# Designing a minibinder against ribonuclease P protein

The target is the ribonuclease P protein component from candidate-phyla bacteria, possibly a single domain of it.

Target sequence: MLAAQNRLSKKTDFDAVLRGRARFTSKALYMKARPNKREVSRIGIMISKKVAKSAVTRNRIRRIIREEIGERIGDTRRECDMVFVGLPGLEKLSATEIRETTAKLIKEARVLC

Starting binder: PEDEEMSEEELERMASLFNSFRAYYLRQRREREPSTEELLEEFVRYFEENGFEPRFARALFTFL

A model of the two together, with the target as the first chain:
């Protein structure tokens, strides 16, 4: 479970993460991460209608990703700001596959986090 | 100032612009690979026309 303090919210913070050079890709999910100087990691999730027309489906996917991140956020070596970008095809993945690809991205991000 | 909140609706719109442009770019690339500068200029213009600051287009460009 991710609390409100773990949500990336400011435009300047999104810009800072997205400008980072460290890009991670797994299946239909892209991610960028940037170490922060805060006491918590913060997450942004970008999922469009191109990925899923139904808002219910988009919210379900976001929830699955957030829950998986919440289970792993204590395993990082540093607190990071992270932005996930969903690509077409993400909506075809099972919940298990979404969890697995999210976990893989977090594991790979350990080079920075 | 520039500390404005990024709403969930804005995030969805930005993701939609990115994915739409990416689909367009992948189709164009099959016929002709545009130069990096041409592509960036087009991408930035596309974001501006849809109400987003150029910085977000430049940031997202590295995903293309």
């Amino acid at each position: 479970m991710l609390a409100a303090q773990n949500r990336l919210s400011k435009k300047t913070d999104f810009d800072a993460v997205l400008r980072g050079r460290a890009r991670f890709t797994s299946k239909a999910l892209y991610m960028k991460a940037r170490p922060n100087k805060r006491e918590v990691s913060r997450i942004g999730i970008m999922i469009s209608k191109k990925v899923a027309k139904s808002a219910v489906t988009r919210n379900r996917i976001r929830r699955i990703i957030r829950e998986e991140i919440g289970e792993r956020i204590g395993d990082t070596r540093r607190e990071c700001d992270m932005v996930f970008v969903g690509l077409p095809g993400l909506e075809k993945l099972s919940a298990t596959e979404i969890r697995e690809t999210t976990a893989k991205l977090i594991k790979e991000a350990r080079v920075l986090c | 100032p520039e500390d404005e909140e990024m709403s969930e609706e804005e995030l969805e719109r930005m993701a939609s612009l990115f994915n739409s442009f990416r689909a367009y770019y992948l189709r164009q690339r099959r016929e002709r690979e545009p130069s990096t500068e041409e592509l960036l200029e087009e991408f930035v213009r596309y974001f501006e026309e849809n109400g987003f600051e150029p910085r977000f287009a430049r940031a997202l460009f590295t995903f293309l």

All structures and outcomes here are computed predictions, not measurements.

## 1. Position 2

The predicted effect on binding of methionine in place of the binder's Glu2 is negative. Glu2 lies in the N-terminal loop and only grazes the target's Thr12. The mutant cannot be placed reliably on the target, and so faint an original contact does not explain why.

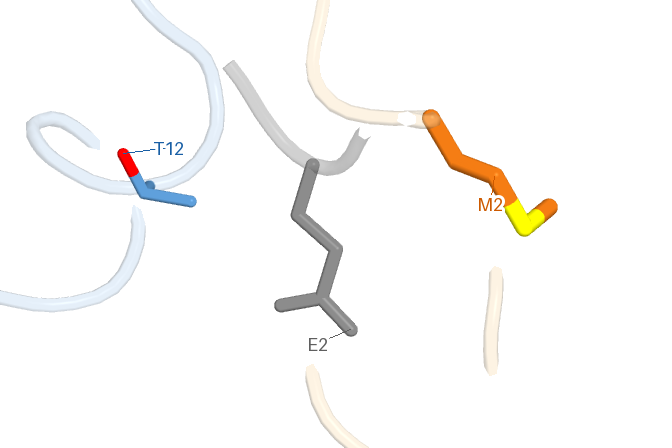
Methionine in place of Glu2 near the target's Thr12, overlaid on the parent's pose, with the old side chain gray, the new one orange and target residues blue. Each close-up shows one of several predicted models, with close polar atoms joined by dashes; the discussion ignores those that don't recur across predictions.

## 2. Position 56

With lysine in place of the binder's Phe56, the computed binding verdict is: worsened. The helix 3 ring rests against the target's Lys11 and Asp15, whereas the mutant's binding mode is uncertain. Lysine could in principle pair with Asp15, but losing the broad aromatic surface probably costs more.

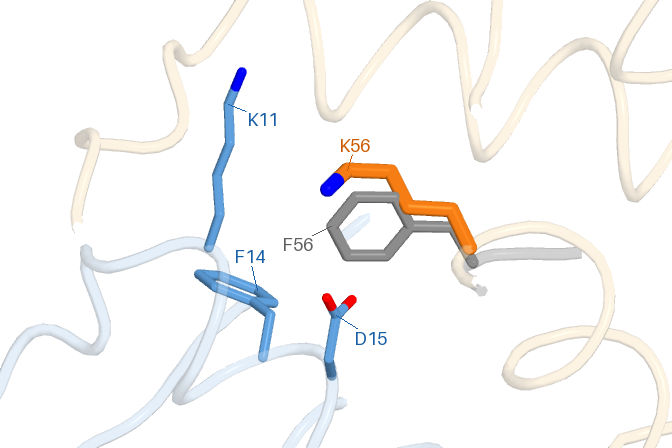
Lysine in place of Phe56, with the target's Lys11, Phe14 and Asp15.

## 3. Position 18

If the binder takes asparagine in place of Phe18, its engagement with the target will likely be impaired. Phe18, in helix 1, covers the target's Val85 on a β-strand. The mutant yields no dependable complex, plausibly because a small polar amide is a poor partner for valine.

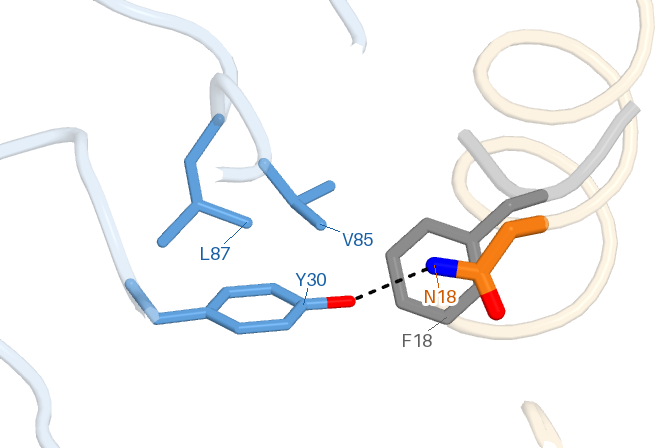
Asparagine in place of Phe18, with the target's Tyr30, Val85 and Leu87.

## 4. Positions 12, 55 and 56

This mutant has valine in place of Glu12, lysine in place of Arg55 and histidine in place of Phe56. Against the parent sequence, the predicted advantage goes to the parent.

In the parent, Glu12 of helix 1 forms salt bridges with the target's Arg58 and Arg62, which valine cannot do. Arg55 and Phe56 both touch the target's Asp15. The mutant's placement is unresolved, and no one substitution can be blamed.

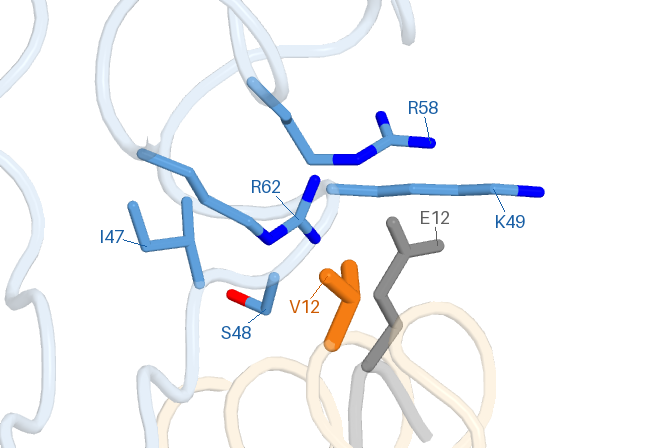
Valine in place of Glu12, overlaid on the parent's pose, with the target's Ser48, Arg58 and Arg62.

## 5. Position 19

Proline in place of the binder's Asn19 is expected to weaken binding. Asn19 hydrogen-bonds to the target's Ser48 and Gly86 backbone and leans on its Pro88. No trustworthy arrangement emerges for the mutant. Proline lacks a backbone NH and may distort helix 1.

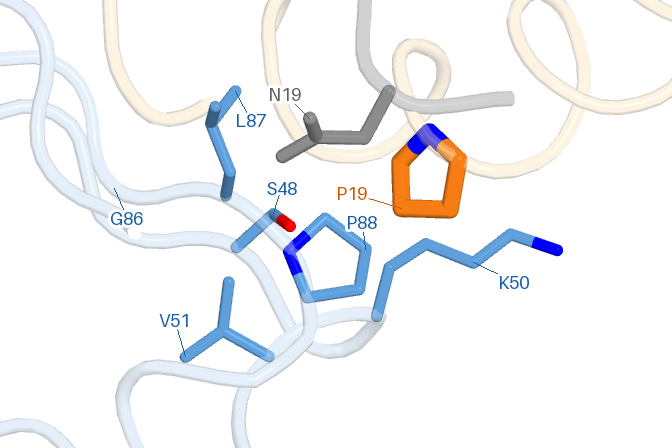
Proline in place of Asn19, overlaid on the parent's pose, with the target's Ser48, Gly86 and Pro88.

## 6. Positions 4, 19 and 63

With tyrosine in place of Glu4, serine in place of Asn19 and leucine in place of Phe63, modeling suggests that the binder loses affinity for the target.

Tyrosine cannot keep Glu4's salt bridge to the target's Lys11, and serine has less reach than Asn19. Phe63, in helix 3, spans the target's Leu18, Arg23, Tyr30, Lys32 and Val85. With the mutant's position in doubt, these changes cannot be weighed separately.

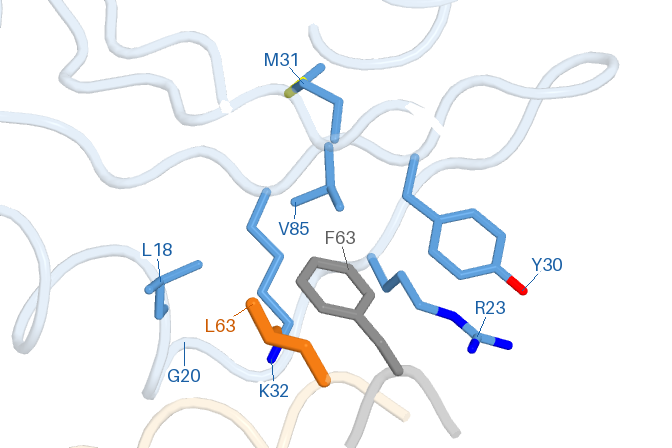
Leucine in place of Phe63, overlaid on the parent's pose, with the target's Leu18, Arg23, Tyr30, Lys32 and Val85.

## 7. Position 6

The predicted effect on binding of phenylalanine in place of the binder's Met6 is positive. Both loop residues make a backbone hydrogen bond with the target's Ser9 and lie against its Lys11 and Phe14. Since the partners are unchanged, the rigid ring presumably fits them better than flexible methionine does.

Elsewhere, the binder's Asp3 gains a salt bridge to the target's Lys10 and Ser20 reaches its Lys50, while helix 3 loosens from the target's Asp15 and Arg19. This mutant becomes the parent sequence.

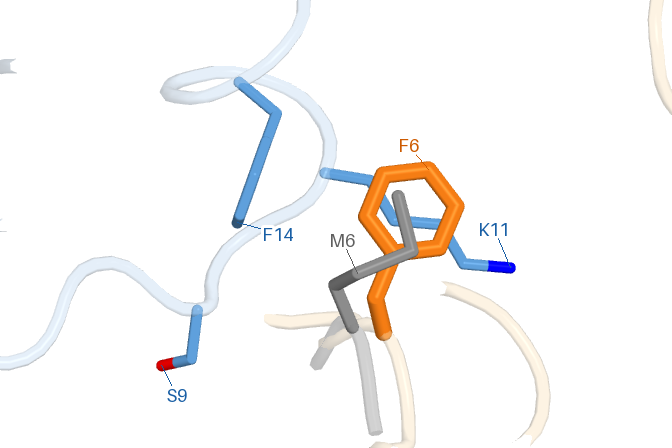
Phenylalanine in place of Met6, with the target's Ser9, Lys11 and Phe14.

## 8. Positions 55, 59 and 63

With serine in place of Arg55, glycine in place of Ala59 and leucine in place of Phe63, the computed binding verdict is: improved.

Arg55 only skims the target's Thr12 and Asp15, whereas Ser55 hydrogen-bonds to Asp15. Gly59 trades alanine's contact with the target's Leu18 for a backbone hydrogen bond to its Lys32. Leu63 retains the target's Arg23, Tyr30 and Lys32 but gives up Leu18, Met31, Val85 and a backbone hydrogen bond to Arg23. The binder's Asn19 also loses its bond to the target's Ser48.

Smaller side chains may let helix 3 seat better, though the credit belongs to the set. All three are carried forward.

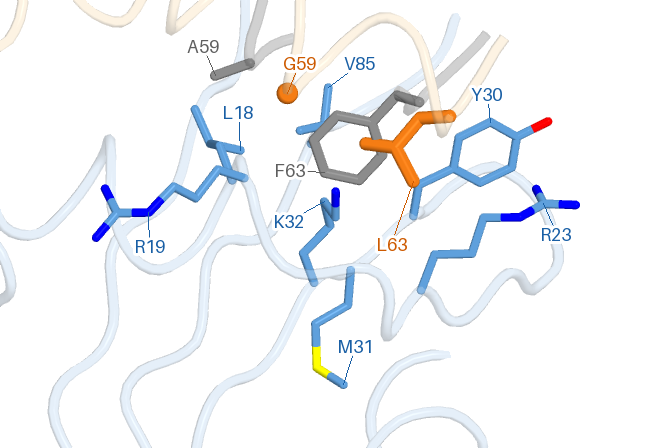
Leucine in place of Phe63 and glycine in place of Ala59, with the target's Leu18, Arg23, Tyr30 and Lys32.

## 9. Positions 6, 16 and 19

If the binder takes methionine in place of Phe6, aspartate in place of Ser16 and proline in place of Asn19, its engagement with the target will likely be severely impaired.

Ser16, in helix 1, merely brushes the target's Ser48 and Lys50, and the mutant gives no credible complex in which to judge aspartate. Undoing the Phe6 gain and putting proline in the helix are both plausible causes.

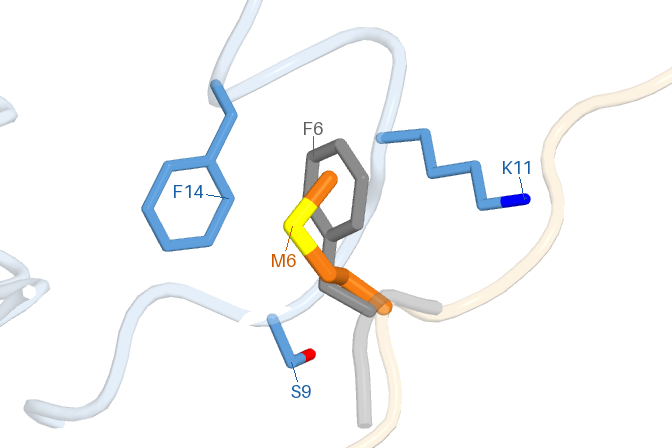
Methionine in place of Phe6, with the target's Ser9, Lys11 and Phe14.

## 10. Positions 5, 16 and 20

Here the binder has proline in place of Glu5, aspartate in place of Ser16 and threonine in place of Ser20. In predicted binding, the parent sequence holds a large advantage.

In the parent, Glu5 hydrogen-bonds to the target's Ser9 and touches its Lys10, while Ser20 hydrogen-bonds to its Lys50. The mutant's pose is unsettled. Asp16 appears in both this mutant and the previous one, but is never tested alone.

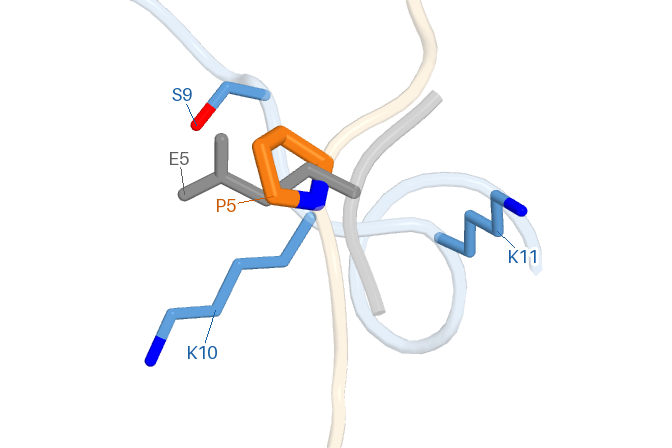
Proline in place of Glu5, with the target's Ser9, Lys10 and Lys11.

## 11. Position 19

Valine in place of the binder's Asn19 is expected to improve binding. It gives up the hydrogen bond to the target's Gly86 backbone but stays against Pro88. The binder's Ser16 gains a hydrogen bond to the target's Ser48, while Glu5 loses one to its Ser9.

A small nonpolar side chain seems to suit the target's proline ring, provided it leaves the helix backbone intact. Val19 joins the parent sequence.

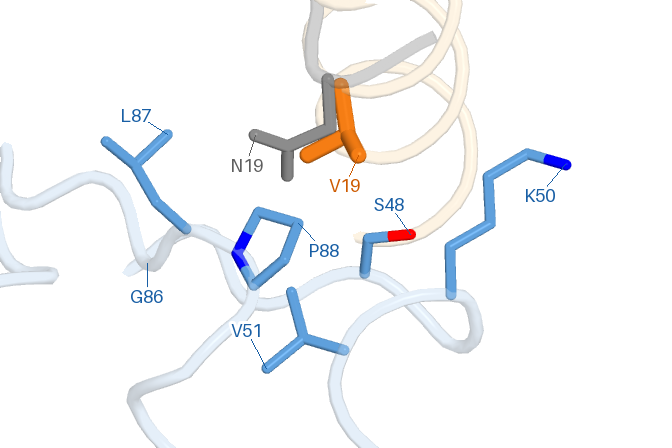
Valine in place of Asn19, with the target's Ser48, Gly86 and Pro88.

## 12. Positions 4, 11 and 22

With aspartate in place of Glu4, tryptophan in place of Leu11 and lysine in place of Arg22, modeling suggests that the binder loses much of its affinity.

In the parent, Glu4 pairs with the target's Lys11, Leu11 nestles against its Phe14 and Met46, and Arg22 hydrogen-bonds to its Tyr30 and touches Leu87. The mutant cannot be positioned with assurance. Tryptophan may be too bulky, or the shorter charged residues may fall short of their partners.

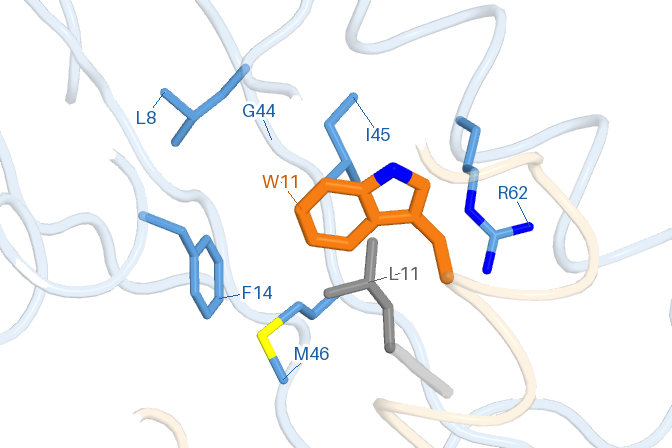
Tryptophan in place of Leu11, with the target's Phe14, Ile45 and Met46.

## 13. Position 5

The predicted effect on binding of proline in place of the binder's Glu5 is strongly negative. Glu5 lies along the target's Ser9 and Lys10, and the mutant has no well-defined binding mode. Proline removes a charge and restricts the backbone, which this version of the loop may not accommodate.

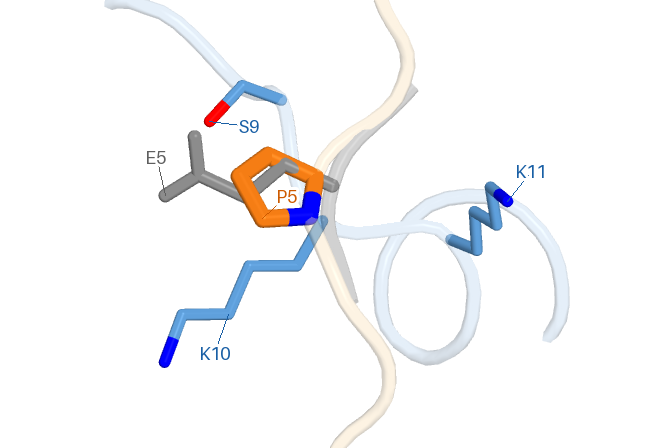
Proline in place of Glu5, with the target's Ser9, Lys10 and Lys11.

## 14. Positions 2, 5 and 34

With methionine in place of Glu2, proline in place of Glu5 and lysine in place of Pro34, the computed binding verdict is: improved.

Where Glu2 hardly meets the target, Met2 lies across its Lys11, Thr12 and Asp15 and makes a backbone hydrogen bond with Thr12. Pro5 keeps the target's Ser9 but leaves Lys10, and the binder's Glu4 loses its salt bridge to the target's Lys11. Loop position 34 has no lasting target contact before or after.

Met2 and Pro5 each fared worse alone in earlier parents. Perhaps proline shapes the loop so that methionine can settle, though Lys34 may also contribute. All three are carried forward.

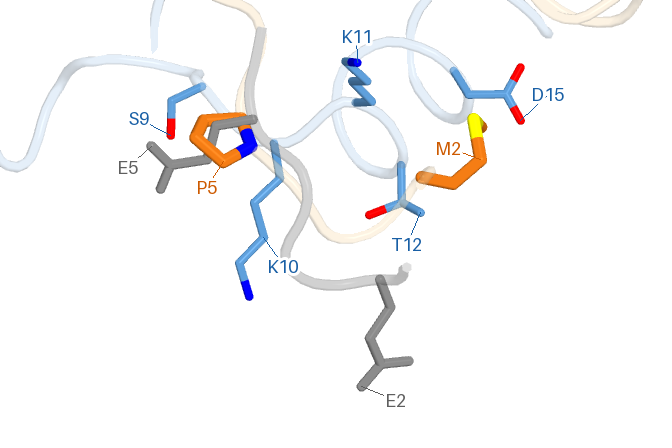
Methionine in place of Glu2 and proline in place of Glu5, with the old binder overlaid on the new pose beside the target's Ser9, Lys11, Thr12 and Asp15.

## 15. Positions 6, 11 and 56

If the binder takes leucine in place of Phe6, glutamine in place of Leu11 and alanine in place of Phe56, its engagement with the target will likely be greatly impaired.

Leu6 keeps the same partners, and Gln11 touches the target's Phe14 and Met46. Ala56 makes a backbone hydrogen bond to the target's Asp15 but abandons its Lys11 and Phe14. The binder's Met2 also slips off Asp15. All three original side chains meet the target's Phe14, so poorer nonpolar cover there is a reasonable explanation.

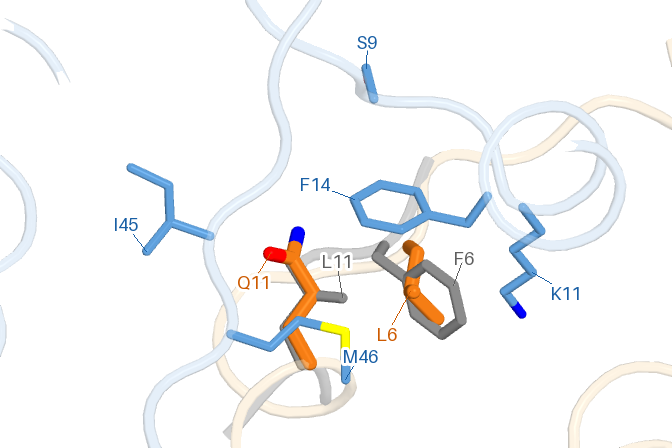
Leucine in place of Phe6 and glutamine in place of Leu11, with the target's Lys11, Phe14 and Met46.

## 16. Positions 2, 6 and 55

This mutant has asparagine in place of Met2, methionine in place of Phe6 and lysine in place of Ser55. The predicted binding comparison goes heavily to the parent sequence.

Asn2 keeps none of methionine's contacts, although the binder's Asp3 moves onto the target's Thr12. Met6 retains the ring's partners. Lys55 touches the target's Asp15 without serine's hydrogen bond and brings positive charge near its Arg19. The binder's Gly59 also loses its bond to the target's Lys32. Lost anchoring and repulsion may both contribute.

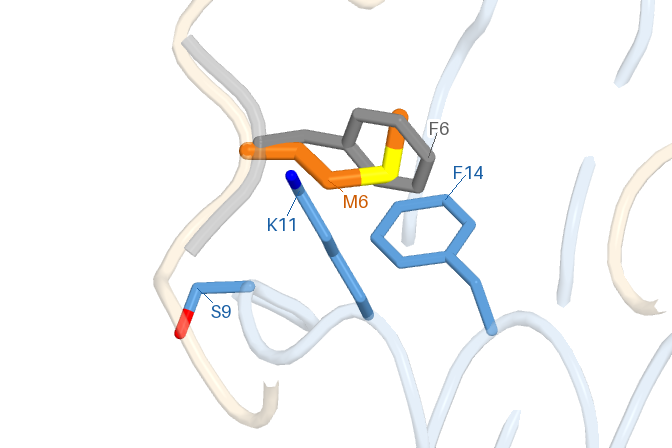
Methionine in place of Phe6, with the target's Ser9, Lys11 and Phe14.

## 17. Positions 5, 10 and 63

The combination of glutamine in place of Pro5, glutamine in place of Glu10 and tryptophan in place of Leu63 is expected to weaken binding.

Trp63 adds contacts with the target's Leu18, Met31, Val83 and Val85, plus hydrogen bonds to its Leu18 and Arg23. Gln5 reaches the target's Lys10. However, Gln10 forfeits the salt bridge to the target's Lys11, Met2 withdraws from its Lys11 and Asp15, and Phe56 leaves its Phe14. These losses may outweigh the wider footprint, so tryptophan itself remains unjudged.

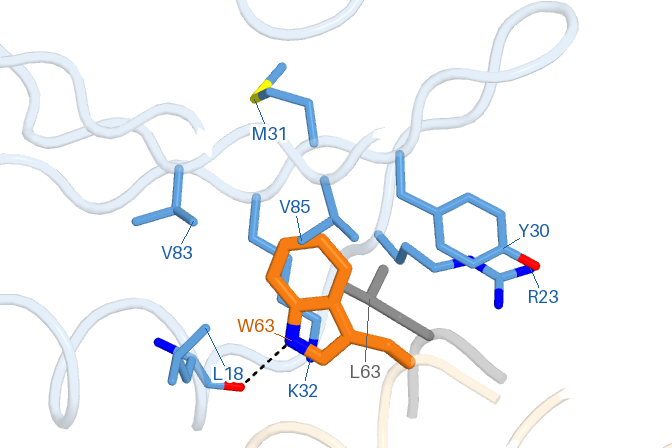
Tryptophan in place of Leu63, with the target's Leu18, Arg23, Tyr30, Lys32 and Val85.

## What the predictions favor

The best design is mutant 14, which has a confidently modeled interface and is predicted to bind far better than the starting binder. It carries Met2, Pro5, Phe6, Val19, Lys34, Ser55, Gly59 and Leu63.

Final binder: PMDEPFSEEELERMASLFVSFRAYYLRQRREREKSTEELLEEFVRYFEENGFEPSFARGLFTLL

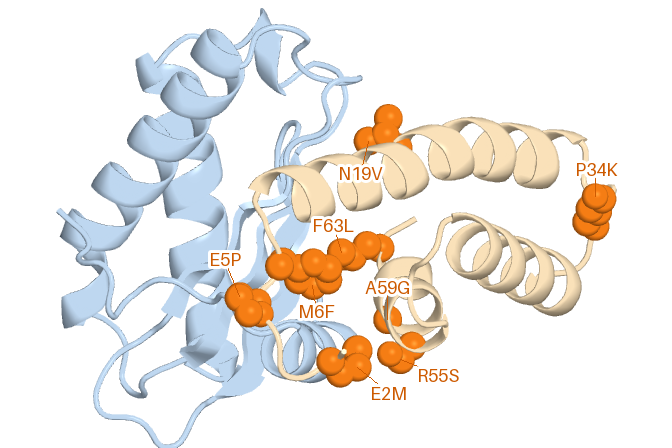
The final complex, with the target pale blue, the binder pale orange and side chains that differ from the start as orange spheres.

The predictions favor nonpolar cover of the target's Phe14 by the binder's Phe6, Leu11 and Phe56. Along helix 1, they favor Phe18 against the target's Val85 and Val19 against its Pro88, with Met14 and Ala15 meeting its Met46. The N-terminal loop follows the target's Ser9 to Thr12 through backbone hydrogen bonds, with Met2 and Pro5 favored only as a set with Lys34.

The best model answers the target's positive charges with the binder's Glu8, Glu10 and Glu12, which among them pair with its Arg7, Lys11, Arg58 and Arg62. The binder's Ser16, Ser20 and Arg22 hydrogen-bond to the target's Ser48, Lys50 and Tyr30, respectively. On helix 3, the compact trio of Ser55, Gly59 and Leu63 is favored beside the target's Asp15, Lys32 and Tyr30.

The clearest things to avoid in the binder are asparagine at 18, proline at 19, lysine at 56 and the lone introduction of methionine at 2 or proline at 5. Removing the glutamate salt bridges of helix 1 or putting lysine at 55 also looks unfavorable, though that evidence comes only from combined substitutions.